Researcher: The target is urease accessory protein UreF from Pseudomonadota: MDNRFLGILGAFQHADSFFPSGATSMSGGLEALAADGLVIAGKDVESFLTGQLRCRWAPFERPGLVFAIRHFSDSAALAEVDCQIHAQSLAAEGRDGSVRTGRALLRVHADMKTDGAADYQKLIKAGIARGHNSVVQGLVWGKLGITENIGELASAHAFSVGLLGASIRLGLVGHTEAQSILTRVHEVILTSTGQPCLPVDNISSFSPQQEIGLMRHEKFSSRLFFN

The starting minibinder is: SSREERLKKKAERLLKDYQIAAKEVLERIAQMPESKKLRNLKKRLRDYDEKIEKYKKEKDYETLIEVLSSGIQDAMNFLYLLNQ

Modeller: All structures and binding outcomes here are predicted, not measured.

Researcher: In the binder's first helix, Asp17 rests on target Pro208, while Glu24 touches target Ile212 and forms a salt bridge with Arg216. How should a candidate with D17P and E24R rank against the start?

Modeller: Below it in predicted binding, so the start remains the baseline. No reliable bound arrangement emerges. Proline may disrupt the helix and arginine may repel target Arg216, but the swaps' effects can't be separated.

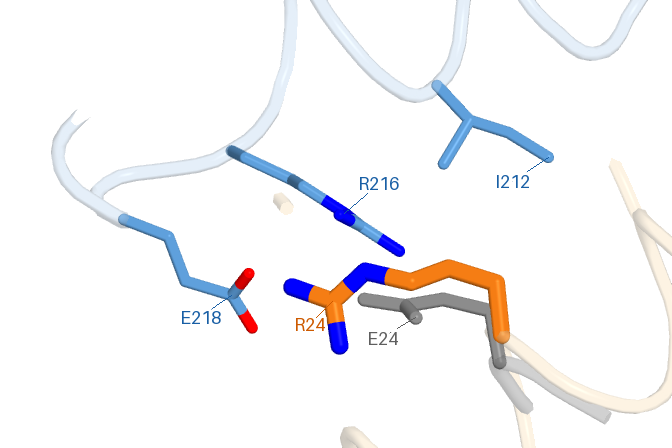
E24R with target Ile212, Arg216 and Glu218, showing the old side chain in gray, the new in orange and target residues in blue. The close-ups each come from a single predicted structure, whose polar contacts are dashed; the text goes by what most predictions agree on, which may be fewer bonds.

Researcher: Binder Tyr80, in the third helix, lies against target Phe48, Gly51, Gln52, Cys55, Glu211 and Met215, hydrogen-bonding to Glu211. Would I regret ordering Y80P?

Modeller: Probably; predicted binding gets worse. The binder can't be placed with confidence. Proline removes the ring and its hydroxyl, and likely distorts the helix too.

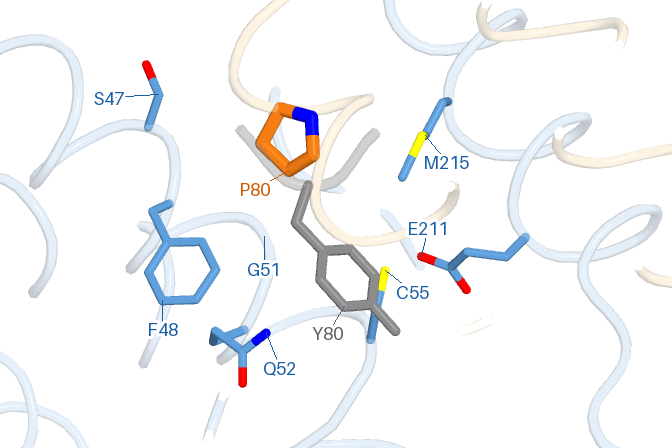
Y80P with target Phe48, Gly51, Gln52, Cys55, Glu211 and Met215.

Researcher: Asn40, in the binder's second helix, has no consistent target contact. Would N40D be a step backward?

Modeller: No, the prediction is more like standing still. Aspartate finds no steady partner either, which may explain why, although binder Gln73 loses contact with target Ala91. The baseline stays.

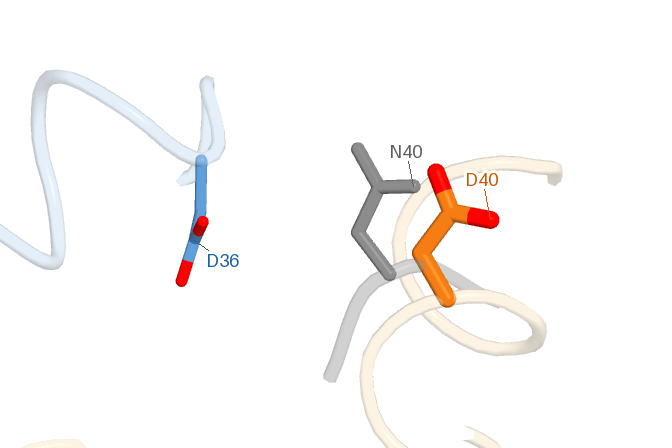
N40D with target Asp36.

Researcher: Binder Leu81, in the third helix, nestles against target Leu38, Val39, Asp44 and Phe48. For deciding what to keep, should L81Y bind worse than the baseline?

Modeller: Yes, it is predicted to bind far worse, with no dependable placement on the target. This largely hydrophobic patch may lack room for a bigger ring with a polar tip. Leucine stays.

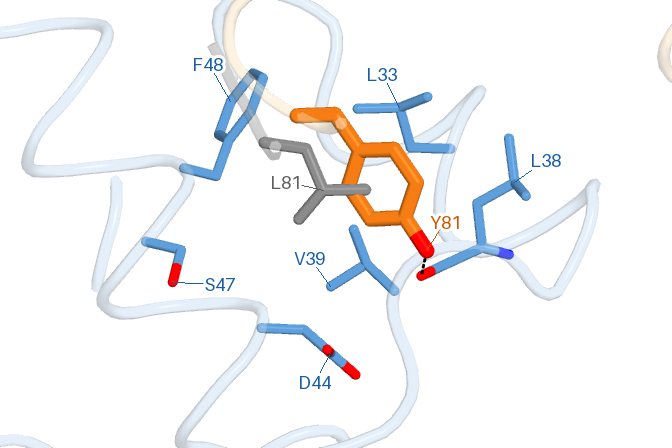
L81Y with target Leu38, Val39, Asp44 and Phe48.

Researcher: Arg44, in the binder's second helix, forms a salt bridge with target Asp36. What happens with R44Y?

Modeller: Predicted binding improves, and this becomes the baseline. Tyrosine hydrogen-bonds to target Asp36 and lies against it, Leu33 and Leu38, so it plausibly adds hydrophobic burial while keeping a polar link.

The binder also shifts. Its Asn40 bonds to the target's Asp36 backbone, its Glu66 pairs with target Arg95, and its Tyr80 reaches target Thr50. Binder Lys37, Ile72 and Gln73 lose their packing against target Gly37, Leu90 and Ala91, respectively.

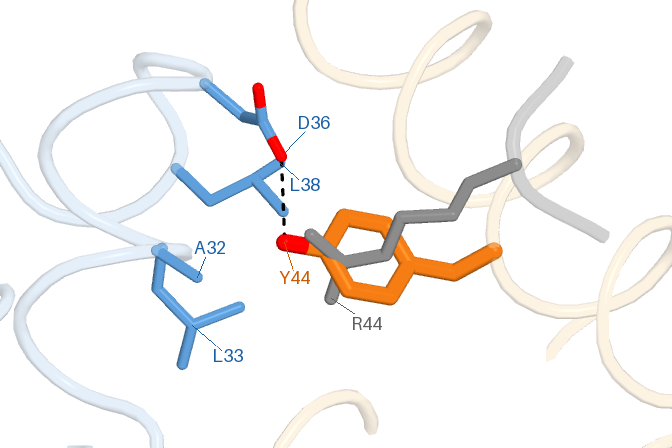
R44Y with target Ala32, Leu33, Asp36 and Leu38.

Researcher: Binder Glu27, in the first helix, only grazes target Arg216. Where does E27V rank?

Modeller: Level with the baseline in predicted binding, so it isn't kept. Valine makes no lasting contact, and the glancing one it replaces probably contributes little.

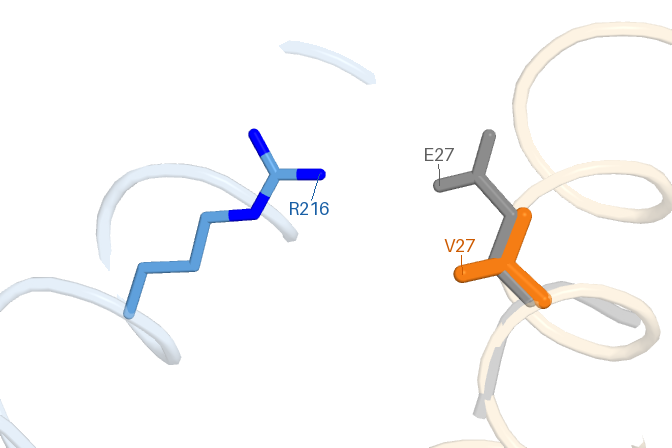
E27V with target Arg216.

Researcher: Binder Leu41, in the second helix, leans on target Leu38. Is L41I an order I'd regret?

Modeller: No, it improves predicted binding and joins the baseline. Isoleucine still meets target Leu38, and binder Gln73 gains a hydrogen bond to the target's Gly28 backbone. The different branching may seat the helices a little differently.

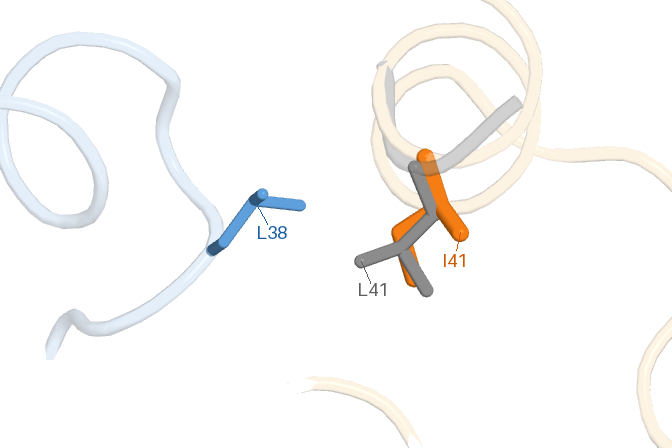
L41I with target Leu38.

Researcher: Lys10, in the binder's first helix, brushes target Ala87 and Gln88. Binder Tyr80 now touches target Thr50, Gly51, Arg54 and Met215, hydrogen-bonding to Arg54 and Glu211. Would K10V with Y80H set us back?

Modeller: No, modelled binding stands still, and neither is kept. Valine has no steady contact, while histidine retains target Gly51, Met215 and the Glu211 bond. A smaller aromatic hydrogen-bond donor may suffice, though the pairing obscures each swap's effect.

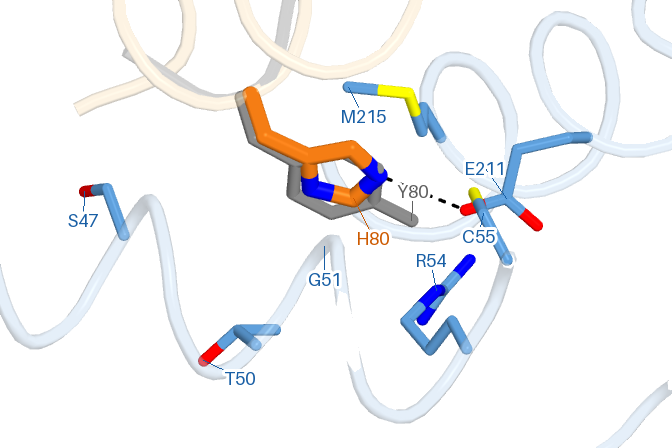
Y80H with target Thr50, Gly51, Arg54, Glu211 and Met215.

Researcher: Binder Lys37, in the second helix, lies against target Leu38. Should the K37V candidate bind worse than the baseline?

Modeller: Yes, the prediction is worse, so lysine stays. Valine only skims target Gly37 and Leu38, and binder Tyr44 loses its contact with that leucine. Valine may be too short to cover it.

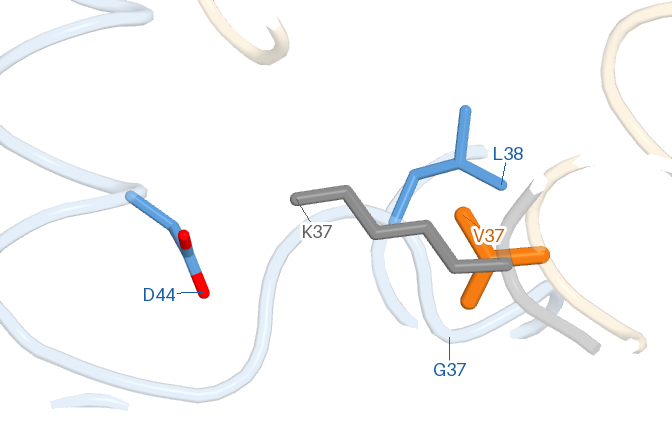
K37V with target Gly37, Leu38 and Asp44.

Researcher: Binder Arg28, in the first helix, sits near another positive charge, target Lys219. What does R28N do to binding?

Modeller: It is expected to stay level, leaving the baseline unchanged. Asparagine has no steady partner, and binder Arg13 loses a hydrogen bond to the target's Ser204 backbone. Any repulsion relieved may be weak, or offset by that loss.

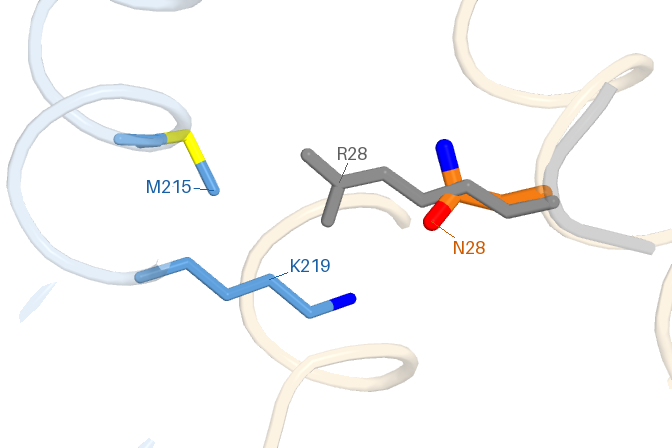
R28N with target Met215 and Lys219.

Researcher: Binder Ser69, in the third helix, touches target Leu90. How does S69A compare with the baseline?

Modeller: They rank about level in the prediction, so the baseline holds. Alanine makes no persistent contact in this candidate, suggesting that serine's contact adds little.

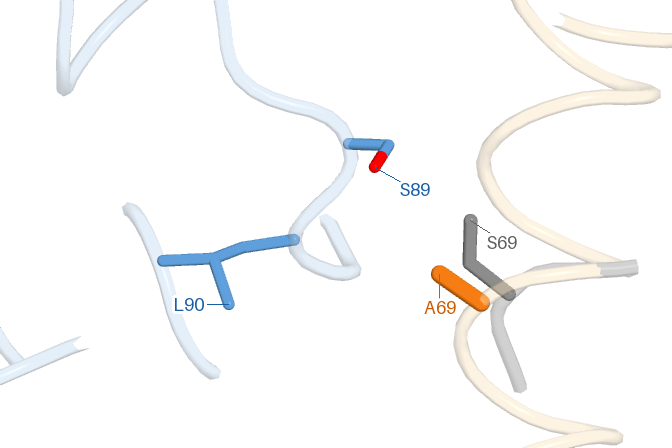
S69A with target Ser89 and Leu90.

Researcher: Binder Lys37 meets target Leu38, and binder Leu79, in the third helix, meets target Ile212 and Met215. Would I regret ordering K37L with L79F?

Modeller: Probably; computed binding gets far worse, and both are dropped. Yet both positions keep their partners. Binder Arg13 and Met76 even gain contacts with target Ser204 and Ile212, respectively, and the binder's Asn83 backbone bonds to target Lys219. The contacts don't explain the decline, and neither swap is isolated.

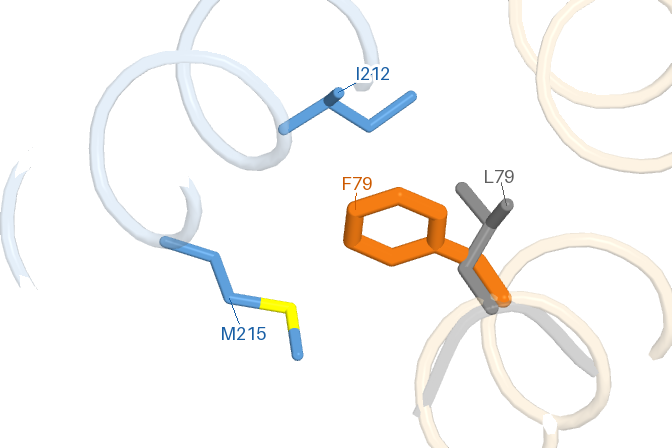
L79F with target Ile212 and Met215.

Researcher: Binder Asn40 hydrogen-bonds to the target's Asp36 backbone, and binder Ser69 touches target Leu90. Would N40T with S69A be a step backward?

Modeller: No, a predicted step forward, and both enter the baseline. Threonine rests on target Leu38, and alanine on target Leu90 and Ala91. Binder Glu66 now touches target Ala92 and bonds to its backbone, and binder Gln73 settles against target Gly28, while binder Arg13 loses its bond to target Ser204. Since S69A alone is level, threonine's extra packing may be responsible, by itself or together with alanine.

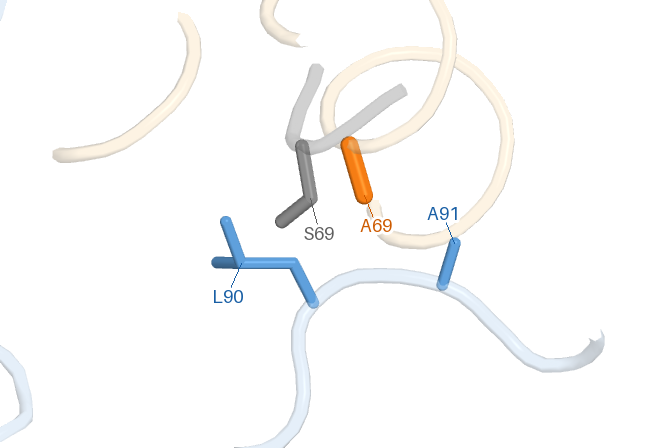
S69A with target Leu90 and Ala91.

Researcher: Binder Gln73, in the third helix, touches target Gly28 and bonds to its backbone. Should we expect Q73R to bind worse?

Modeller: No, it is predicted to bind about the same, and isn't kept. Arginine still touches target Gly28 but trades the backbone bond for a salt bridge with target Glu93, perhaps an even exchange. Binder Gln84 also gains a hydrogen bond to target Ser47.

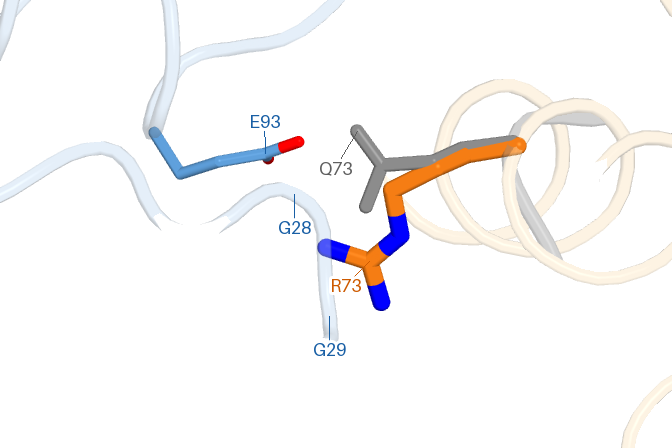
Q73R with target Gly28, Gly29 and Glu93.

Researcher: Binder Tyr80 still contacts target Thr50, Gly51, Arg54 and Met215, bonding to Arg54 and Glu211. What happens with Y80Q?

Modeller: Predicted binding deteriorates sharply, so tyrosine stays. Glutamine touches target Ser47, Thr50 and Gly51 but makes neither bond. Binder Glu66 loses its bond to target Ala92, and binder Asn77 loses its bond to target Gly28 and its contact with Leu33. With histidine tolerated and proline not, an aromatic ring able to bond to target Glu211 seems important.

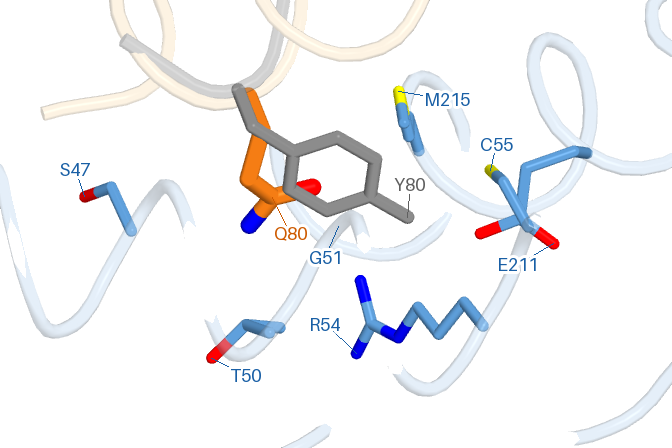
Y80Q with target Ser47, Thr50, Gly51, Arg54, Glu211 and Met215.

Researcher: Binder Ile20, in the first helix, rests against target Gln209. How should I20V rank?

Modeller: Level with the baseline in computed binding, so it isn't adopted. Valine keeps that contact, suggesting that isoleucine's extra carbon is dispensable.

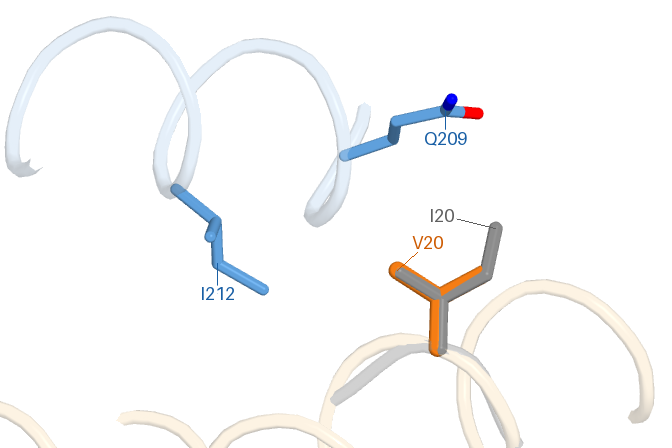
I20V with target Gln209 and Ile212.

Researcher: Would I regret I20S, which replaces that same isoleucine beside target Gln209 with a small polar residue?

Modeller: Not really; predicted binding is essentially unchanged, and the baseline stays. Serine also reaches target Gln209, so this position apparently needs little hydrophobic bulk.

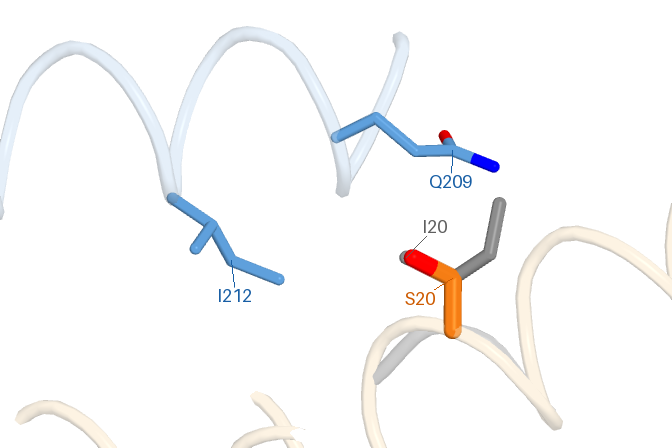
I20S with target Gln209 and Ile212.

Researcher: Which candidate ranks best overall?

Modeller: The one carrying N40T, L41I, R44Y and S69A. It has a confidently modelled interface and is predicted to bind far better than the start: SSREERLKKKAERLLKDYQIAAKEVLERIAQMPESKKLRTIKKYLRDYDEKIEKYKKEKDYETLIEVLASGIQDAMNFLYLLNQ

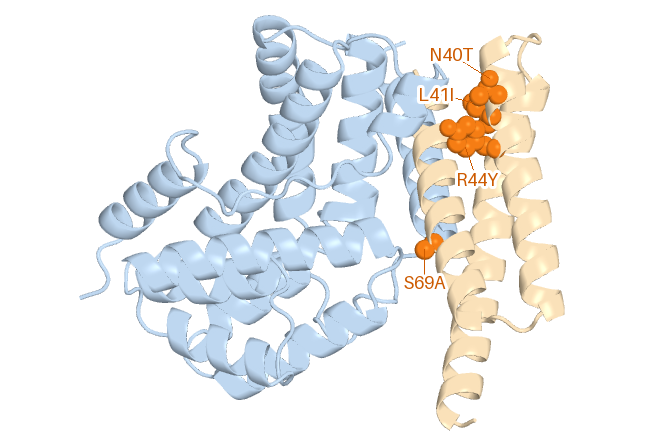
The final complex, with the target pale blue, the binder pale orange and side chains differing from the start as orange spheres.

Researcher: What does this target want from a binder?

Modeller: The predictions favor covering target Leu38 with the binder's second helix: threonine at 40, isoleucine at 41, lysine rather than valine at 37, and tyrosine at 44, which also bonds to target Asp36.

On the binder's third helix, they favor an aromatic hydrogen-bond donor at 80 and leucine at 81, with alanine fitting at 69 alongside Thr40. Binder Glu66, Gln73 and Asn77 supply hydrogen bonds to the target backbone, binder Leu79 covers target Ile212 and Met215, and on the first helix Glu24 pairs with target Arg216. Binder positions 20, 27 and 28 look tolerant, and 73 accepts arginine.

The predictions disfavor proline or glutamine at binder position 80, tyrosine at 81, and the pairs D17P with E24R and K37L with L79F.